# A nanobody against a Chryseobacterium sorting domain

The surface covered by the nanobody was a patch of strands and adjoining loops on a Chryseobacterium protein that contains a secretion system C-terminal sorting domain. It combined nonpolar side chains, exposed loop backbone and positively charged residues.

Target sequence: MNTVNQTDILIYPNPVKSILNVKNVSKKAKYTIYSAAGQVISSGVILNNKIDVSRLINGLYVIDIDDVQGTAQRKFIKE

Starting nanobody sequence: QVQLAETGGGLVQPGGARTLSCAASESISSFLSMGWYRQAPGKPRELVAEIISGGMKMYGDSLKGRFTISRDNAANTVNLQMNNLAPEDTALYYCNAIRREGGKVKYYWGQGTQVTVSS

The two are predicted to dock like this:
């Protein structure tokens, strides 16, 4: 049975101040955060469906989420 | 200060194509992103396409493949190629730009250009 989890991956809130929640991912999901210019800012394993973004400067970011069903790419605004 | 001007709207037959252009009063390289949103009657404004300064492109659901966003640095425009248009694509199309200014995120919008798809 195919799941549609990568099309259903949600990040919130957007805009975000401190903690970016990630819904519909496995415990093995990884993330990479890029600046708007495309530079890698941080990467890691998504723990407890949360990513601490409190140290990012305000701006626009892209997050790649790599999970068992493939990858998803989402934009978020840090405020 | 920042002005965004959309052109290219109008009446088009179903199945037709259209290119929208957004000219900016400042260098498009100064923005974190530029893109297109649309609002159809009775619906909320929604993302059509966005190009992020590093070159990454994002599209609204079901629009990838029919719609293509690009930058033209020489013309200082961001363009939206729309193919195989259907009545559901009828909307007011807005250019949008995002920039970090003084530690804050600023949003800029054009006045919009109407695209009407009718039989």
């Amino acid at each position: 049975m195919n799941t549609v989890n990568q099309t259903d991956i949600l990040i919130y809130p957007n805009p975000v101040k401190s903690i970016l929640n990630v819904k519909n991912v496995s415990k093995k999901a990884k993330y990479t955060i890029y600046s708007a210019a495309g530079q890698v800012i941080s990467s890691g394993v998504i723990l407890n469906n949360k990513i601490d973004v409190s140290r990012l400067i305000n701006g626009l970011y892209v997050i790649d989420i790599d999970d068992v069903q493939g990858t998803a790419q989402r934009k978020f605004i840090k405020e | 200060q920042v002005q965004l001007a959309e052109t290219g709207g109008g009446l088009v037959q179903p199945g037709g194509a259209r290119t929208l252009s957004c000219a900016a009063s400042e260098s498009i390289s100064s923005f974190l992103s530029m893109g297109w949103y649309r609002q159809a009657p009775g619906k909320p404004r929604e993302l059509v396409a966005e190009i992020i300064s590093g070159g990454m492109k994002m599209y609204g659901d079901s629009l990838k493949g029919r719609f293509t966003i690009s930058r033209d640095n020489a013309a200082n425009t961001v363009n939206l190629q729309m193919n195989n248009l259907a009545p559901e694509d009828t909307a007011l199309y807005y250019c949008n730009a995002i920039r970090r200014e003084g530690g804050k995120v600023k949003y800029y919008w054009g006045q919009g250009t109407q695209v009407t798809v009718s039989s």

Residues are numbered sequentially along each chain, without an antibody numbering scheme. Initially, the binder's CDR1 lay against target A36, G59 and L60, its CDR2 stretched from target A36 to K75, and its CDR3 met the region of target N58 and I77. All structures and outcomes here were predicted by computation, and none was tested experimentally.

Each step made replacements in the baseline, the best design up to that point, and was compared with it.

## Step 1: S53M, M56Y and V105Y

In CDR2, S53 hydrogen-bonded to the backbone of target A36, and M56 packed against target V62 and Q73. In CDR3, V105 rested on target N58, G59 and I77. Enlarging all three was predicted to be severely damaging. No reliable binding arrangement emerged, perhaps because of crowding, and the starting design remained the baseline.

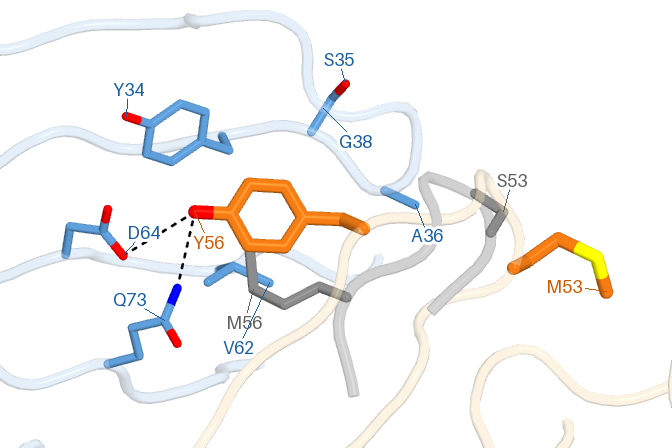
Binder M56Y and S53M are shown near target A36, V62 and Q73, with old side chains gray, new ones orange and target residues blue. Each close-up shows one of several predicted models, with close polar atoms joined by dashes; the text counts only contacts that most of the models share.

## Step 2: V105N

Binder V105, lying against target N58, G59 and I77, became asparagine. Predicted affinity decreased sharply, and the binder could not be placed with confidence. Asparagine is close to valine in size but polar, so the surface around target I77 probably needed a nonpolar partner.

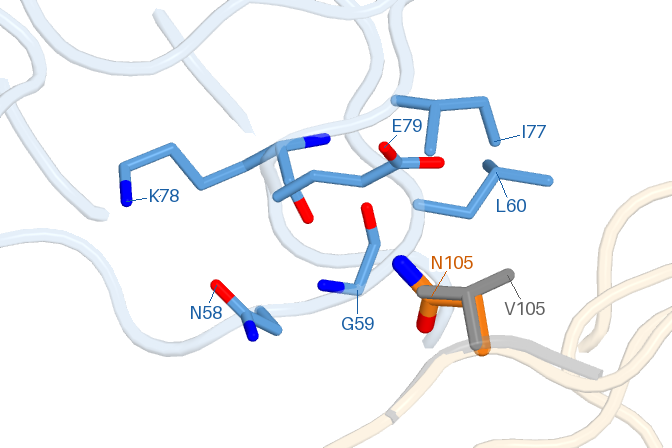
Binder V105N is overlaid on the baseline pose beside target N58, G59 and I77.

## Step 3: I52R, S53K and Y107H

Binder I52 packed against target A36 and L60, S53 bonded to the target A36 backbone, and Y107 in CDR3 grazed target I77 and E79. The calculation strongly disfavored these replacements and gave no dependable complex. Positive charges beside a nonpolar patch were a plausible cause, although no replacement was tested alone.

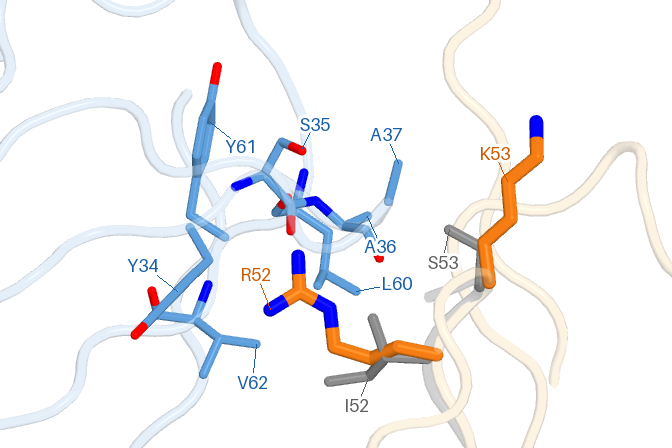
Binder I52R and S53K are superimposed on the baseline pose near target A36, A37 and L60.

## Step 4: I52L, S53L and R100S

Binder I52 sat on target A36 and L60, next to the hydrogen bond from S53 to target A36. R100 in CDR3 leaned on target I57 and bonded to the backbone of target N58. The combination was predicted to be advantageous, and all three replacements entered the baseline.

L52 kept the same partners, L53 packed against target A37, and S100 only brushed target N58. Binder I98 gained contact with target L60, while V105 lost target N58. Better nonpolar coverage may have outweighed the lost hydrogen bonds, but the credit could not be divided.

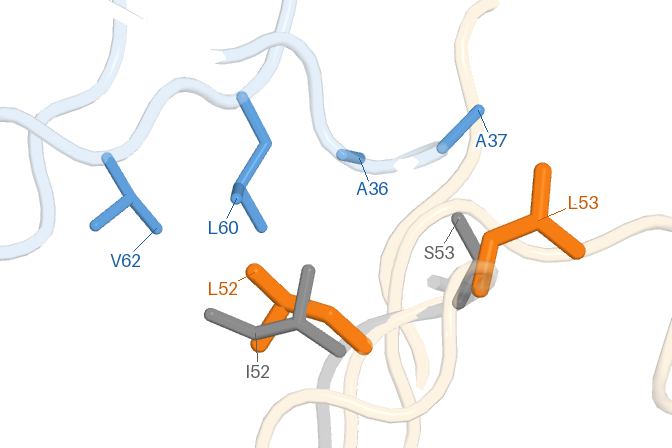
Binder I52L and S53L appear with target A36, A37, L60 and V62.

## Step 5: L32G

This replacement removed the CDR1 side chain that covered target A36, G59 and L60. The variant scored far below the baseline. Glycine scarcely reached target A36 and L60, and new contacts from binder S100 to the target N58 backbone and from V105 to target E79 did not compensate. The leucine probably helped shield this patch from water.

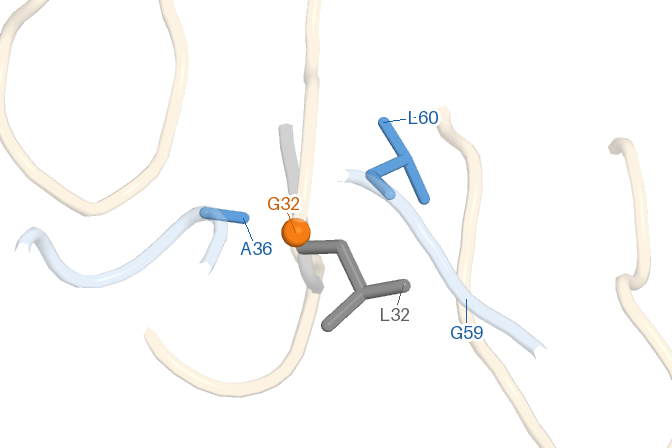
Binder L32G is shown facing target A36, G59 and L60.

## Step 6: G54Q, S100G and Y107L

G54 in CDR2 shared a backbone hydrogen bond with target A36, while binder S100 and Y107 lightly touched target N58 and I77, respectively. Together, the replacements were expected to hurt considerably.

Q54 packed on target A37 without the backbone bond, G100 had no stable contact, and L107 still grazed target I77. Binder L32, L52 and L53 lost their packing on target G59, L60 and A37, respectively, although framework Y37 gained a hydrogen bond to target K75. The pattern suggested that CDR2 had become less well seated.

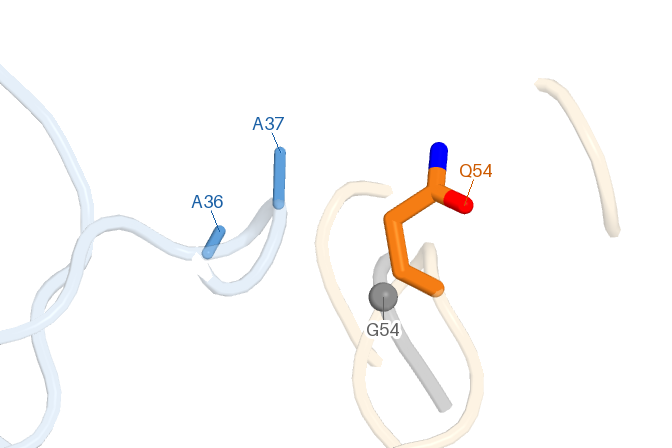
Binder G54Q is drawn beside target A36 and A37.

## Step 7: G54Y

Binder G54, with its backbone bond to target A36, became tyrosine. The calculation disfavored this by a wide margin. Y54 kept the bond and added packing against target A36, A37 and G38, so the contacts did not explain the result. Glycine can adopt backbone angles that strain other residues, and this turn may have depended on that freedom.

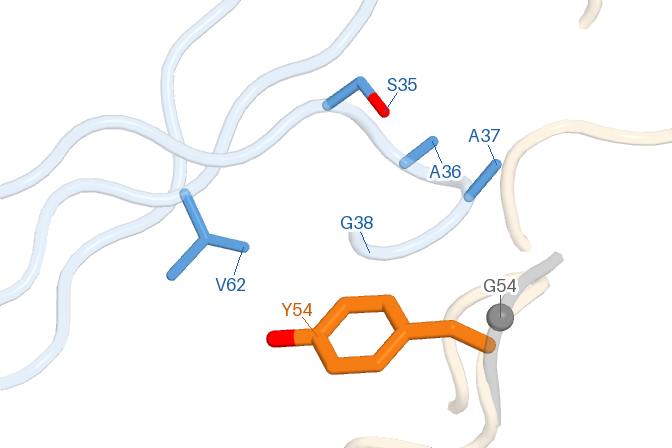
Binder G54Y is shown along the target stretch from S35 to G38.

## Step 8: L52F

Binder L52, packed against target A36 and L60, became phenylalanine. Predicted affinity increased, and F52 was carried into the baseline.

The ring kept both partners and also reached target V62 and K75. Binder Y37 gained a hydrogen bond to target K75, while L32 lost target G59 and L53 lost target A37. A broad nonpolar ring probably filled the space between the target's aliphatic side chains, including the hydrocarbon stem of the lysine, more completely than leucine had.

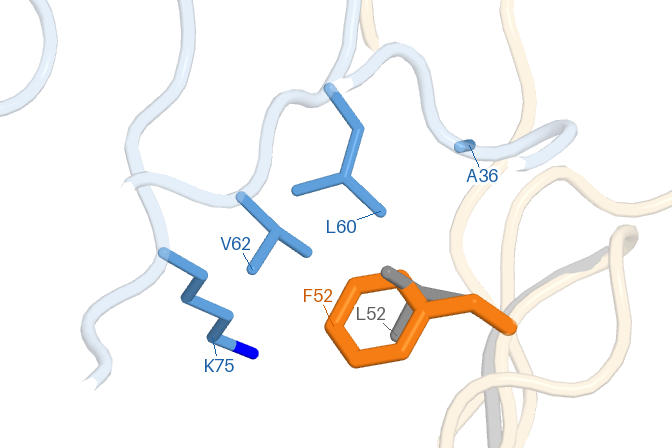
Binder L52F is shown among target A36, L60, V62 and K75.

## Step 9: L32K, M56S and M58H

In this baseline, binder L32 covered target A36 and L60, M56 lay on target Y34 and V62, and M58 in CDR2 stretched across target Q73, R74 and K75. The replacements were predicted to be highly damaging, leaving the binding geometry unresolved. Each put a more polar group where a nonpolar one had packed, so any or all could have been responsible.

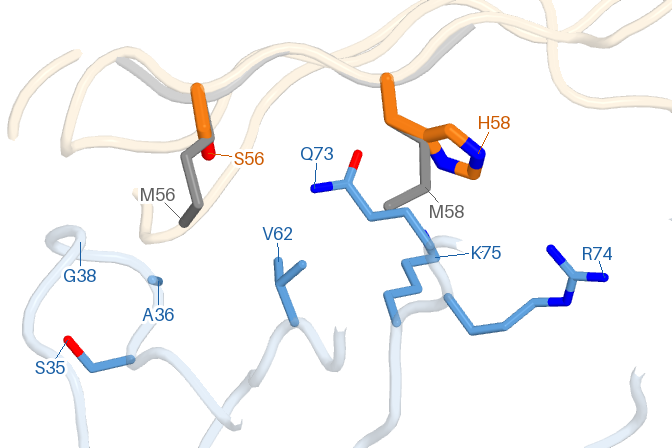
Binder M58H and M56S are mapped onto the baseline pose near target V62, Q73, R74 and K75.

## Step 10: G54F

Phenylalanine replaced binder G54, which was still backbone-bonded to target A36. This design scored well below the baseline. F54 packed against target A37 but lost the bond. Binder L53 also lost the backbone bond it had by then formed with target A36, F52 left target K75, and G103 lost its bond to target N58. A new salt bridge from binder D61 to target R74 was not enough. As with tyrosine, the turn seemed to accommodate a side chain poorly.

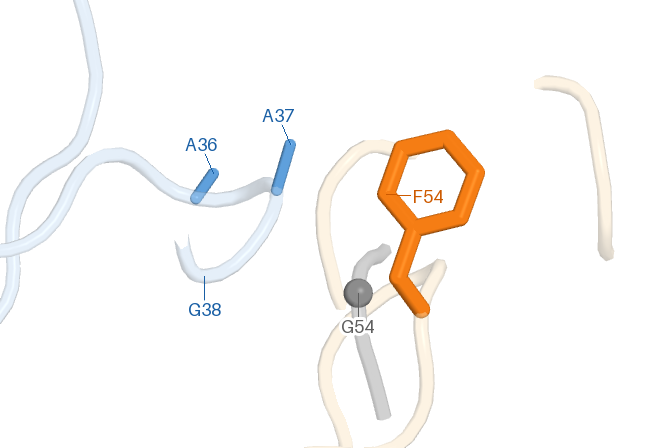
Binder G54F is pictured with target A36, A37 and G38.

## Step 11: F52R, G54V and V105A

Binder F52 spanned target A36, L60, V62 and K75, G54 bonded to target A36, and V105 covered target G59 and I77. Predicted affinity fell steeply, and no trustworthy arrangement was found. A charge in the nonpolar center, a branched residue in the turn and reduced packing in CDR3 were all possible causes.

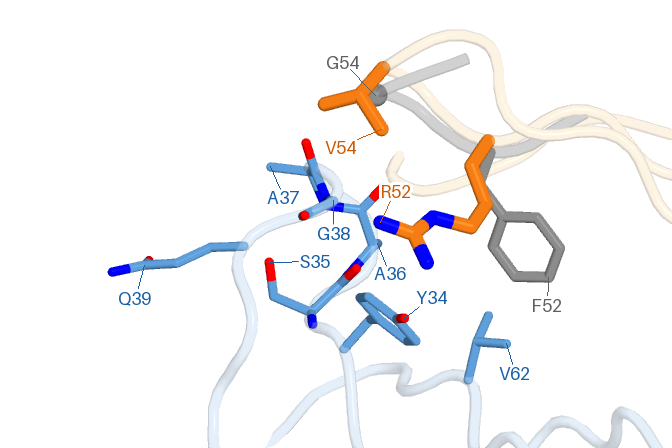
Binder F52R and G54V are overlaid on the baseline pose near target A36, A37 and V62.

## Step 12: S33V, I98W and G103L

S33 in CDR1 grazed target L60. In CDR3, I98 packed against that same leucine, and the G103 backbone bonded to target N58. The calculation heavily disfavored the set and could not settle on a complex. All three residues grew, and the tryptophan in particular may have overfilled the space around target L60.

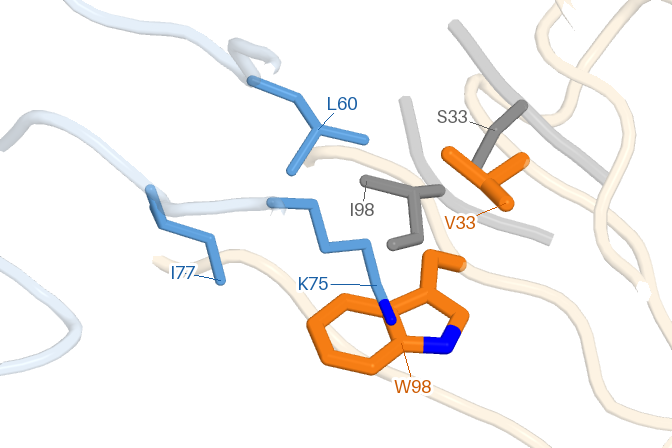
Binder I98W and S33V are drawn with target L60, K75 and I77.

## Step 13: L32I, F52I and Y107R

Binder L32 and F52 shared target A36 and L60, with F52 extending to target V62 and K75, while Y107 now packed against target I77. These replacements were expected to hurt badly. I32 kept only target L60, I52 fell short of target V62 and K75, and L53 lost its backbone bond to target A36. R107 also brought a positive charge near target K75, so repulsion may have compounded the thinner packing.

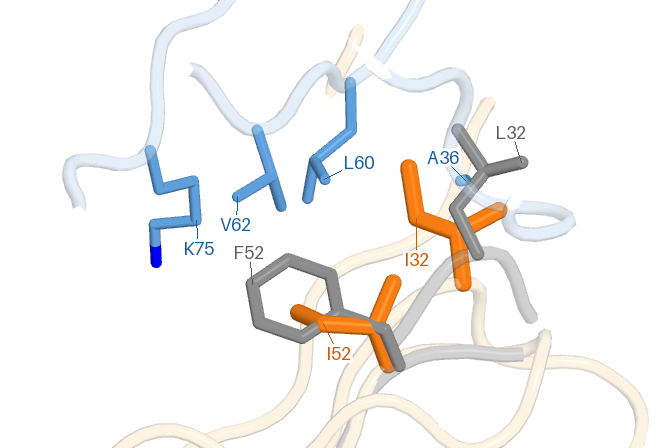
Binder F52I and L32I are shown against target A36, L60, V62 and K75.

## Step 14: M58N

Asparagine replaced the binder methionine lying across target Q73, R74 and K75. The replacement was predicted to be very damaging. The new side chain just reached target Q73, while binder F52 lost target A36 and G103 lost its bond to target N58. Methionine's long, flexible, nonpolar chain probably suited this strand, whose polar residues also offer hydrocarbon stems to pack against.

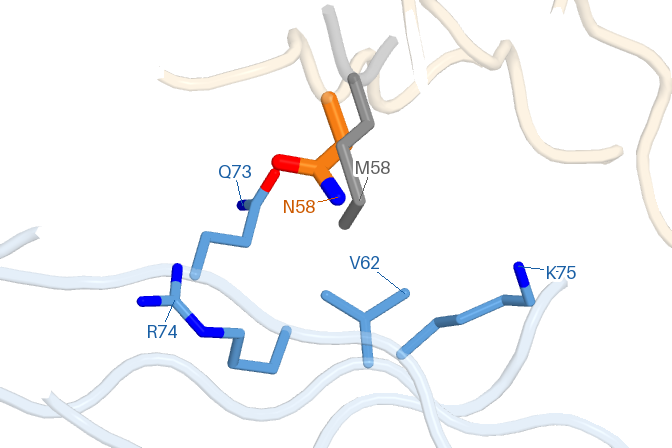
Binder M58N is shown beside target V62, Q73, R74 and K75.

## Step 15: L53S

Binder L53, whose backbone bonded to target A36, reverted to the starting serine. This was predicted to be tolerated, with essentially no change, and the baseline kept leucine. S53 preserved the backbone bond and added a side-chain bond to the target A36 backbone. With F52 present, the leucine side chain apparently offered no particular advantage.

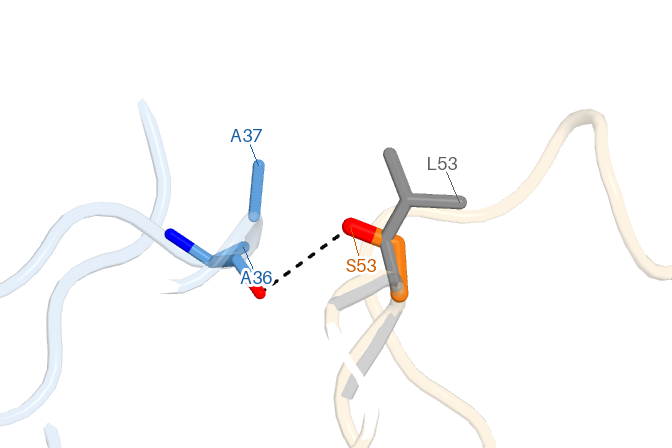
Binder L53S appears next to target A36 and A37.

## Step 16: F52Y

This replacement added a hydroxyl to the binder ring that touched target A36, L60, V62 and K75. The variant scored below the baseline. Y52 retained the other partners but lost target K75. The hydroxyl may have been awkward to fit or costly to bury in this largely nonpolar space.

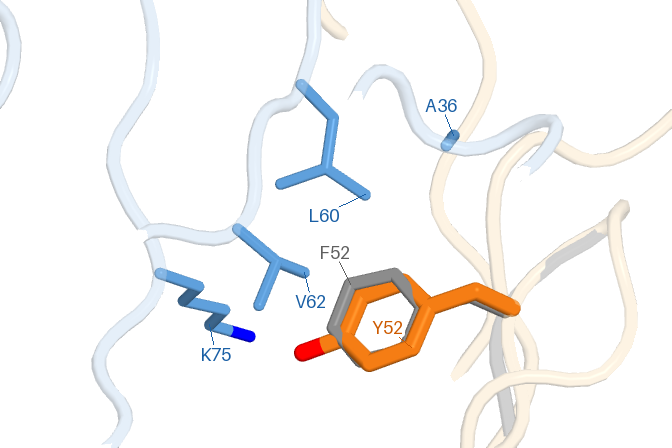
Binder F52Y is drawn among target A36, L60, V62 and K75.

## Step 17: E50V, F52Y and Y107N

E50 in CDR2 packed against target K75 and formed a salt bridge with it. Binder F52 spanned target A36, L60, V62 and K75, and Y107 rested on target I77. Predicted affinity decreased greatly, with no credible placement of the binder. F52Y alone had been milder, which suggested a further cost from losing the salt bridge, the Y107 packing or both.

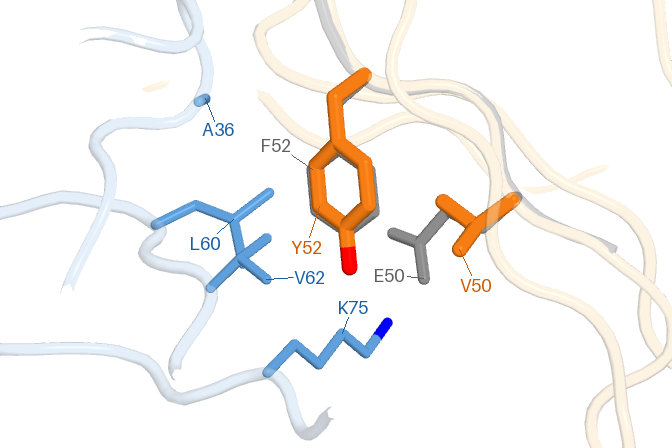
Binder F52Y and E50V are superimposed on the baseline pose near target L60, V62 and K75.

## Step 18: G54A, M56F and G103L

Binder G54 and G103 bonded through their backbones to target A36 and N58, respectively, and M56 packed against target Y34 and V62. The combination was strongly disfavored by the calculation. Both bonds survived, A54 added target A37 and F56 added target G38, but L53 lost its backbone bond to target A36. The contacts explained little of so large a drop, although strain from replacing the glycines was possible.

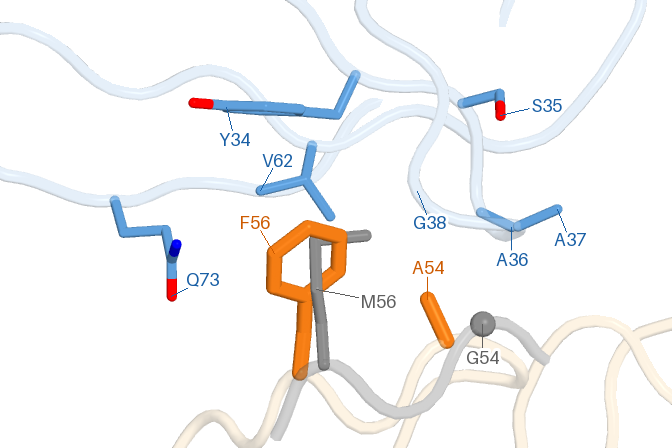
Binder G54A and M56F are shown with target Y34, A36, A37, G38 and V62.

## The best design and what the target wanted

The best design came from step 8 and differed from the start by I52F, S53L and R100S. It scored above the starting nanobody, and its interface was predicted with confidence.

Final sequence: QVQLAETGGGLVQPGGARTLSCAASESISSFLSMGWYRQAPGKPRELVAEIFLGGMKMYGDSLKGRFTISRDNAANTVNLQMNNLAPEDTALYYCNAIRSEGGKVKYYWGQGTQVTVSS

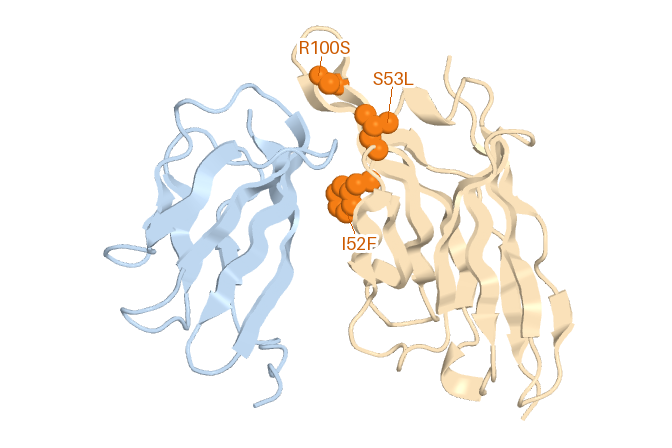
The final complex is shown with the target pale blue, the binder pale orange and the side chains that differ from the start as orange spheres.

The predictions favored a nonpolar center over target A36, L60 and V62, with phenylalanine at binder position 52 and leucine at 32, supported by I98 and M56. On the flanks, they favored a long nonpolar side chain at binder 58 along target Q73 to K75, and valine at 105 against target G59 and I77.

They also favored glycine at binder 54, where the backbone met target A36 and every design with a side chain fared much worse. Position 53 accepted either leucine or serine. Binder E50 and Y37 supplied polar partners for target K75, G103 bonded to target N58, and Y107 covered target I77, though none of these was tested alone.

The calculations argued most directly against stripping the side chain from binder 32, adding a hydroxyl to the ring at 52, putting a bulky residue at 54, or placing asparagine at 58 or 105. Combined replacements also cautioned against positive charge on the nonpolar center or near target K75.